Shaping a nanobody to a biotin carboxyl carrier protein

This site on the biotin carboxyl carrier protein of acetyl-CoA carboxylase, from Planctomycetota, poses a problem in mixed chemistry. Its strands and loops set valines, leucines and prolines beside glutamates, so a binder must cover hydrophobic surface without leaving polar groups stranded. The structures and binding outcomes described here all come from computation, not measurement.

The target, possibly one domain of the protein, is: MDVDGIKKLLALMNDNDLCELEVEEEGRKVRLRKHEHHPPVGTMVVPAGLPSAAPVSAAPAPPAAAAKPVRDDVYEVKSPLVGTFYRTPKPGAPPYCEVNDRVSAEKTLCIIEAMKVMNEIKAEIEGVVEAILINNGEAVEFNQPLFLIRKER

The starting nanobody is: QVQLQESGGGLVQAGGSLKLSCTASGLPDNILAMGWFRQIARKKREFVASILIRSGWPNYLDSVKGRFIISRDDAKNTLYLQMNSLKPEDTAVYYCAAARIRGYYDPYRDYDYWGQGTQVTVSS

Folding the sequences together gives this model.
Amino acid sequence: MDVDGIKKLLALMNDNDLCELEVEEEGRKVRLRKHEHHPPVGTMVVPAGLPSAAPVSAAPAPPAAAAKPVRDDVYEVKSPLVGTFYRTPKPGAPPYCEVNDRVSAEKTLCIIEAMKVMNEIKAEIEGVVEAILINNGEAVEFNQPLFLIRKER
Amino acid sequence: QVQLQESGGGLVQAGGSLKLSCTASGLPDNILAMGWFRQIARKKREFVASILIRSGWPNYLDSVKGRFIISRDDAKNTLYLQMNSLKPEDTAVYYCAAARIRGYYDPYRDYDYWGQGTQVTVSS
């Protein structure tokens, strides 16, 4: 719908905005940075301090070290579908896993319920559950990270 | 030592845009997420947006969804917040923050490292 399309477009534009993307709307003027796309008429008839695309590199964040703040031995388990995240097979049951549990690749970590179907999510690697990124009962989207697993060995 | 330095704040008219930057140095290798928080005078600091470092997955405060866009440049170790359609109620000091991996992640809190903040003022 509109909101989803807009979010997608904005995310894409932001990611590529260091290149060039723009969104124009009559009721609203949204000018993404980079390359100006001249809004239709009237919307630019305005204030002294117009937000034109400055030569952007004005954000003076010099490239610090190309440091990698994440370790290569930590992997994300992502949701393969849209649904609702559950850590237990049913209310009152113990969770499939907890933080610091050691898991095998075929260990079930959680269930994603979609359209009344419960989909088991496997770890796919052997390691230790380092973090759980979603609360029980929350909605998740395709490719949303659910767990961090630290690989051992 | 970990340092987070914000820039890009300023004064802007309602309806305008700003892009905040946060340059990070000295981050340990166990960072899970970075985010933006804001504090309006005499109020508690509130979550604005976050992004998971490994996947780039964002989270947003409901009132800023569709107006603000969080992003990150790994090569520059820099976090961004593009703020569009700004409103006077967005006036605040904006803080960059980073969270280490911990067992149960809550994007709305539990951040370990903080910047000094940059003022954003939106006039009517």

Residues are numbered sequentially along each chain, not by an antibody scheme. Every swap is in the binder, and each trial is compared with the parent sequence, the best design up to that point.

The first trial is Y105F, in the binder's CDR3 loop, where the tyrosine rests against target L133 and shares a backbone hydrogen bond with target I132. The swap is worth a look, because it impairs predicted binding. The binder shifts, and F105 only grazes those residues. The lost bond does not use the hydroxyl, so that group may help indirectly, by positioning the loop.

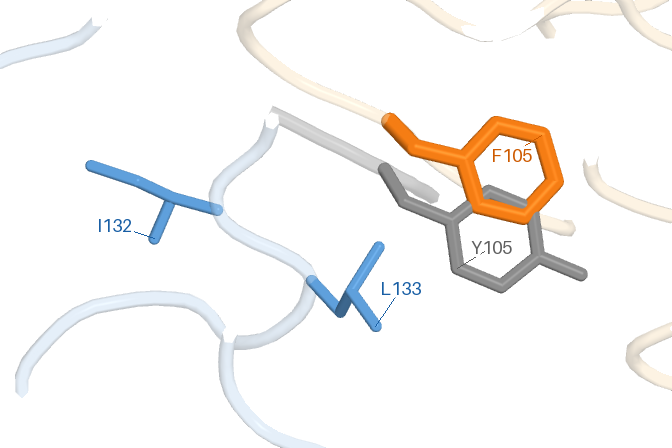
Y105F beside target I132 and L133, with the old side chain gray, the new one orange and target residues blue. The close-ups each come from a single predicted structure, whose polar contacts are dashed; the text counts only contacts that most of the models share.

Y108E replaces a CDR3 tyrosine that has no lasting contact with the target. With this swap, the predicted affinity rises. The pose moves, but the glutamate finds no steady partner either, so contacts do not explain the gain. Y108E joins the parent sequence.

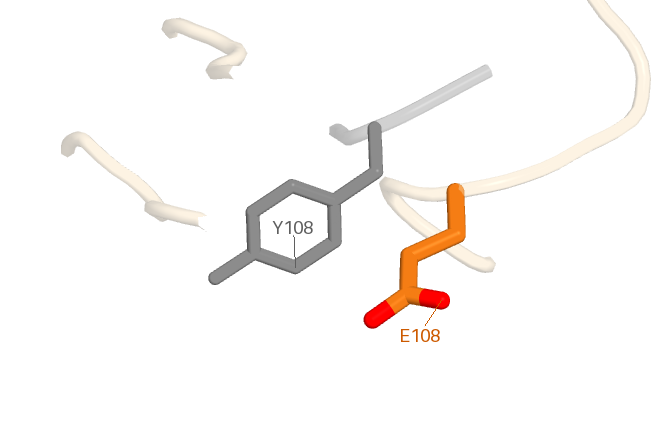
Y108E, with no target residue near enough to draw.

Next comes I53V+Y105F+R109D. Binder I53, in CDR2, leans on target V70, Y105 holds target I132 and L133, and R109 has no regular partner. Predicted affinity is diminished versus the parent sequence. In the shifted pose, V53 and D109 make no steady contact, and F105 merely brushes target I132. Y105F is a plausible culprit, given its result alone, though the other swaps may contribute.

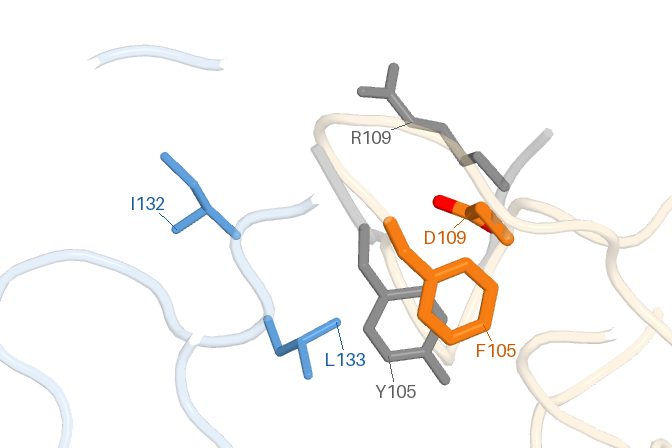
Y105F and R109D, shown with target I132 and L133.

L27I+Y104L+Y105F alters CDR1 and CDR3 together. Binder L27 touches target P69, Y104 hydrogen-bonds to target E98 while lying against target V99 and I132, and Y105 sits on target L133. After these swaps, the predicted affinity is far lower. No reliable pose emerges. Leucine cannot supply the bond to the glutamate, but the blame cannot be assigned to one swap.

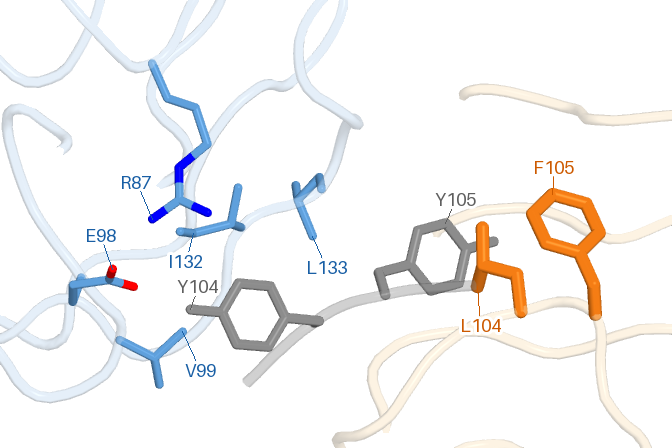
Y104L and Y105F laid onto the earlier pose, near target R87, E98, V99, I132 and L133.

G103D adds a side chain to a CDR3 glycine whose backbone bonds to that of target I132. The swap merits attention because it severely impairs modelled binding. The complex can no longer be placed with confidence. Backbone pairing needs a close approach, which an aspartate probably obstructs, while also bringing negative charge near target E130.

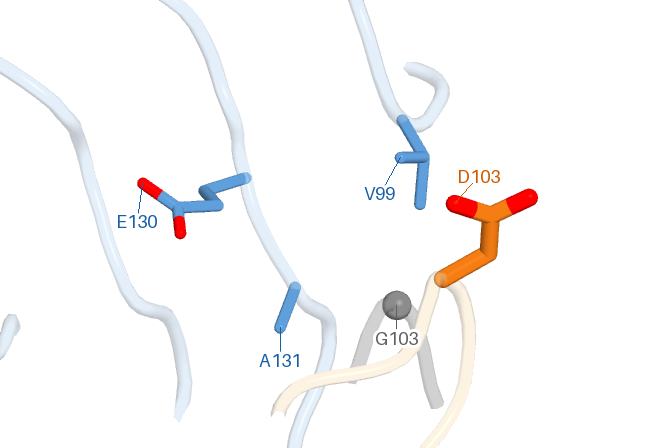
G103D with target V99, E130 and A131.

N30I changes a CDR1 asparagine that only skims target P69. With N30I, the predicted affinity falls steeply. The model settles on no trustworthy arrangement. So light a contact hardly accounts for this, and the asparagine may instead support the shape of its loop.

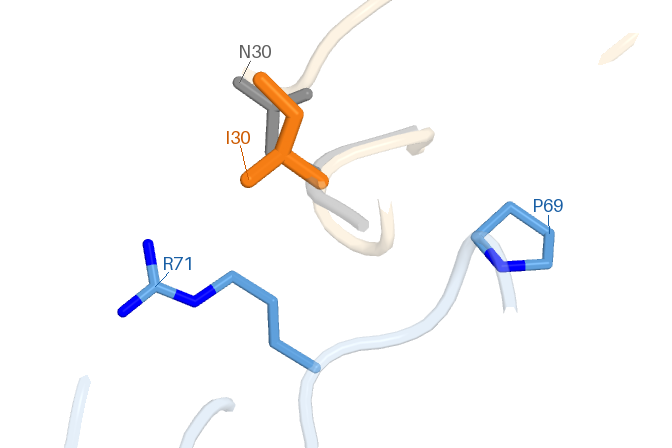
N30I laid onto the earlier pose, beside target P69 and R71.

D106N removes a charge from a CDR3 residue with no steady hold on the target. Predicted affinity is roughly retained from the parent sequence. The pose shifts and N106 is likewise unengaged, suggesting that this charge matters little. The swap is not kept here.

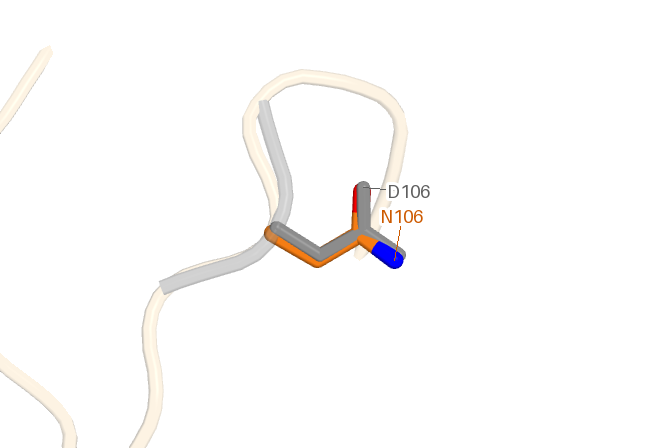
D106N, with no target residue within drawing range.

I53V+A99L+D106N follows. Of the binder residues replaced, only I53 has a steady contact, with target V70, while A99 and D106 in CDR3 have none. After this combination, the predicted affinity is higher. The binder repositions, yet none of the new side chains engages the target consistently, leaving the gain unexplained. D106N was neutral alone, which points toward the other swaps or a joint effect. All three enter the parent sequence.

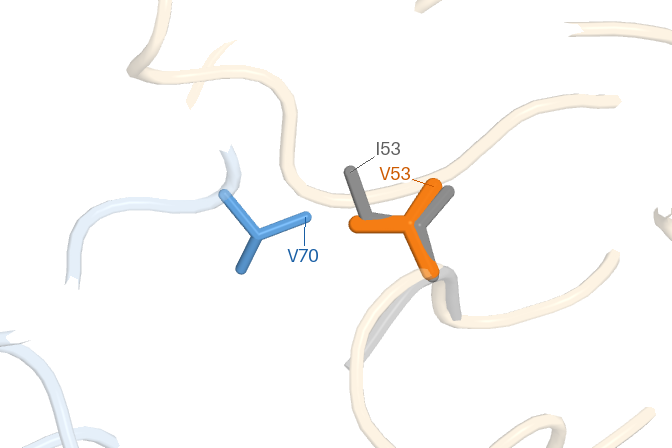
I53V next to target V70.

Y104G strips away the ring that covers target V99 and I132 and the hydroxyl that bonds to target E98. The trial is instructive because it weakens predicted binding. Glycine scarcely reaches target I132, and as the pose shifts, binder Y105 loses its backbone bond to that residue and binder L32 leaves target L148. The tyrosine seems to brace the interface beyond its own contacts.

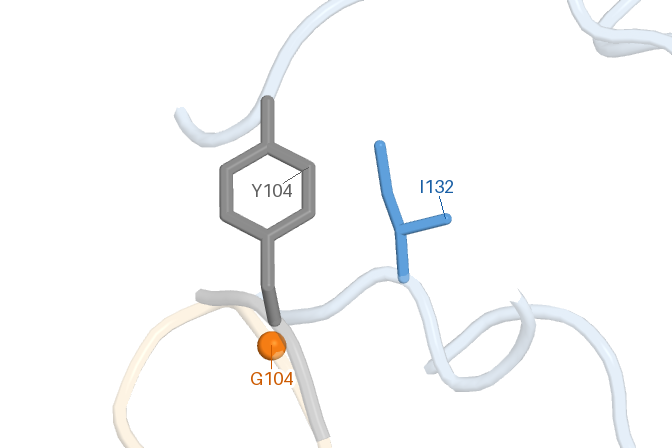
Y104G next to target I132.

N30Q lengthens the CDR1 asparagine, which has no persistent target contact in the current parent sequence. With this swap, the computed affinity drops sharply. Q30 gains no partner, the pose moves, and binder L32 comes off target L148. Since both a hydrophobic residue and a longer amide fare badly here, the loop probably depends on asparagine's particular size and polarity.

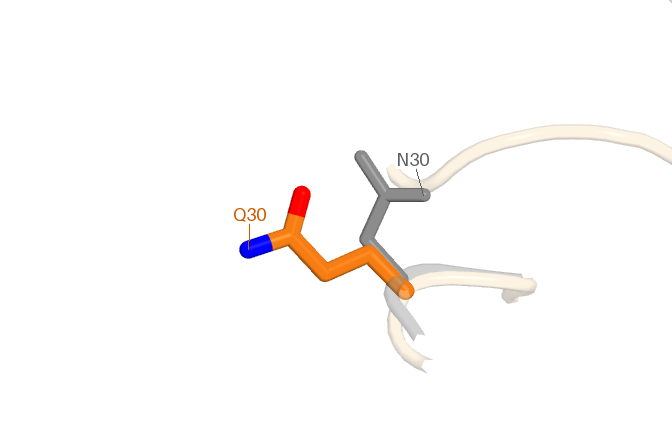
N30Q, with no target residue close enough to show.

D29S shortens a CDR1 aspartate that lies against target R71. Predicted affinity is reduced relative to the parent sequence. The serine makes only glancing contact with target P69, V70 and R71 in an altered pose. A carboxylate may suit the arginine's positive surroundings better, although no salt bridge is evident.

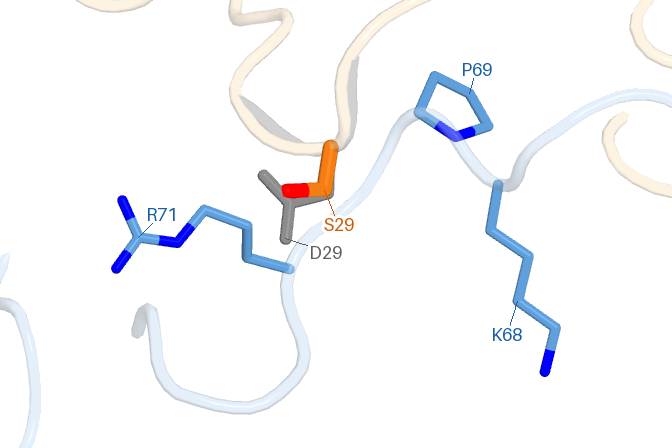
D29S with target K68, P69 and R71.

V53L enlarges the CDR2 valine, which makes no steady contact. After V53L, the predicted affinity is higher. Leucine reaches target P69 and V70, and CDR1 closes in as the pose adjusts: binder L27 meets target P69, while binder D29 and I31 form backbone bonds with target R71 and P69, respectively. The longer hydrophobic side chain likely steadies this target loop against the binder. V53L is carried forward.

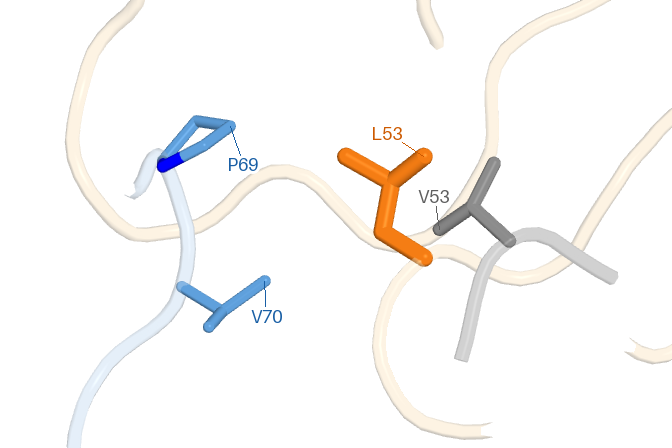
V53L with target P69 and V70.

In L27M+L32V+S55Y, binder L27 starts out against target P69, L32 against target L133 and L148, and S55 hydrogen-bonded to target E76. The set deserves a look, because it greatly impairs predicted binding. No dependable pose is found. Valine may fall short of the target leucines, and tyrosine may crowd the glutamate, but neither effect is isolated.

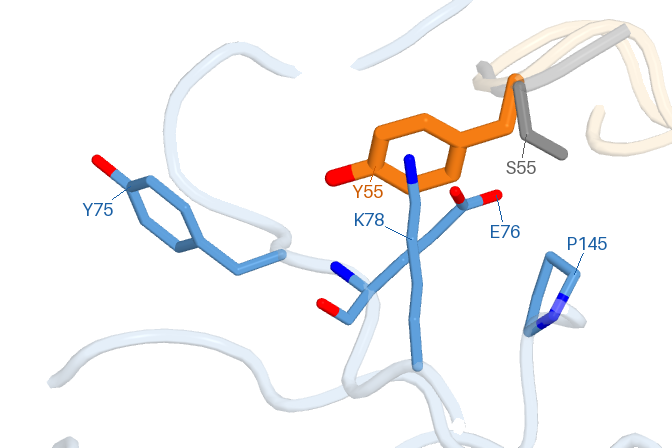
S55Y laid onto the earlier pose, among target Y75, E76, K78 and P145.

R102Y+G103S+Y104K rewrites a stretch of CDR3. Binder R102 lightly touches target E130 and A131, G103 pairs with the backbone of target I132, and Y104 spans target E98, V99 and I132. With these swaps, the predicted affinity plunges. The binding geometry becomes uncertain. Losing the glycine or the tyrosine was already costly in single swaps, so either could contribute, and R102Y cannot be judged separately.

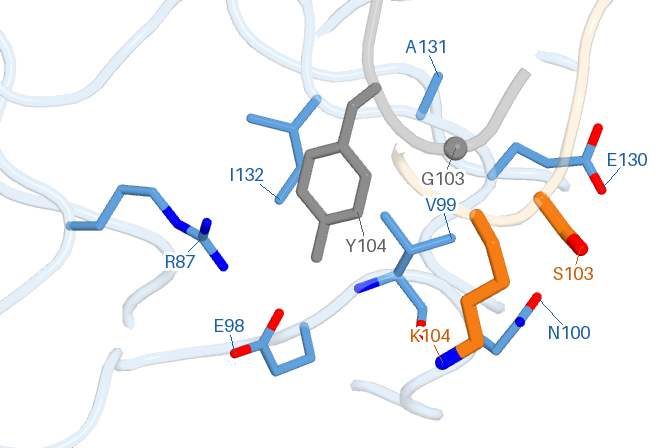
G103S and Y104K laid onto the earlier pose, near target R87, E98, V99, N100, E130, A131 and I132.

I101N puts an amide in place of the CDR3 isoleucine that rests on target E130 and L148. Predicted affinity is diminished versus the parent sequence. N101 hydrogen-bonds to target E130 but gives up target L148. The pose shifts, bringing binder L52 onto target L133 while binder L27 and D29 lose target P69 and R71. The new bond apparently does not repay the lost hydrophobic fit.

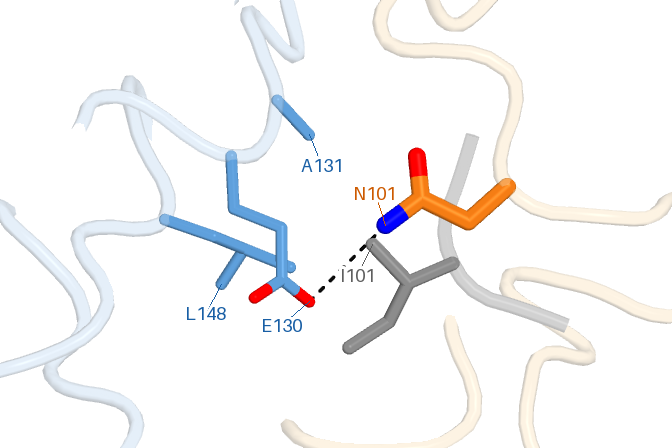
I101N with target E130, A131 and L148.

D29S+R54Y+I101L touches every CDR. Binder D29 contacts target R71, and I101 covers target E130 and L148. Binder R54 lies along target V70, V74 and E76, bonding to the backbone of target R71 and V74. After these swaps, the predicted affinity is much lower. In the shifted pose, S29 makes backbone bonds with target V70 and R71. Y54 keeps most of the arginine's contacts and reaches target L148, but loses the bond to target V74, while binder L101 and L32 both lose target L148. Disturbed packing around that leucine may matter, though D29S also hurt alone and no swap can take the whole blame.

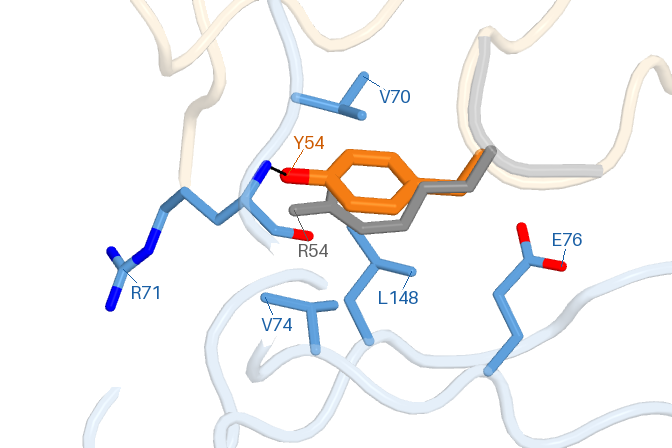
R54Y with target V70, R71, V74, E76 and L148.

The best design overall is the parent sequence established by V53L. It differs from the start by I53L+A99L+D106N+Y108E, has a confidently modelled interface, and is predicted to bind far better.

Its sequence is: QVQLQESGGGLVQAGGSLKLSCTASGLPDNILAMGWFRQIARKKREFVASILLRSGWPNYLDSVKGRFIISRDDAKNTLYLQMNSLKPEDTAVYYCAALRIRGYYNPERDYDYWGQGTQVTVSS

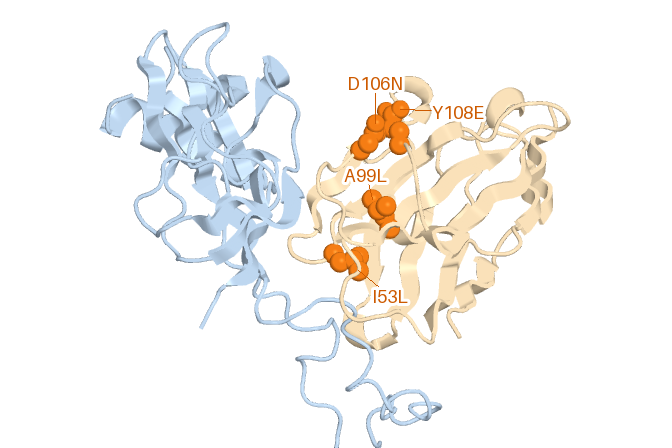
The final complex, with the target pale blue, the binder pale orange and side chains changed from the start as orange spheres.

The predictions favor a binder that combines backbone pairing with hydrophobic cover. Along target P69 to R71, they favor leucine over valine at binder position 53, aspartate at 29 and asparagine at 30. Around target I132, they favor glycine at binder 103 and tyrosines at 104 and 105, with Y104 also bonding to target E98. Target L148 appears best covered by binder L32 and I101. Binder R54 and S55 meet the region around target E76, while L52 and W57 rest on target P145, although those two were never varied. Away from direct contact, E108 is favored for reasons the contacts leave open, and L99 and N106 are supported only as part of a combination. The changes to avoid, on these predictions, are adding a side chain at binder 103, trimming either CDR3 contact tyrosine, replacing N30 because it looks idle, and trading the hydrophobic fit at 101 for a hydrogen bond.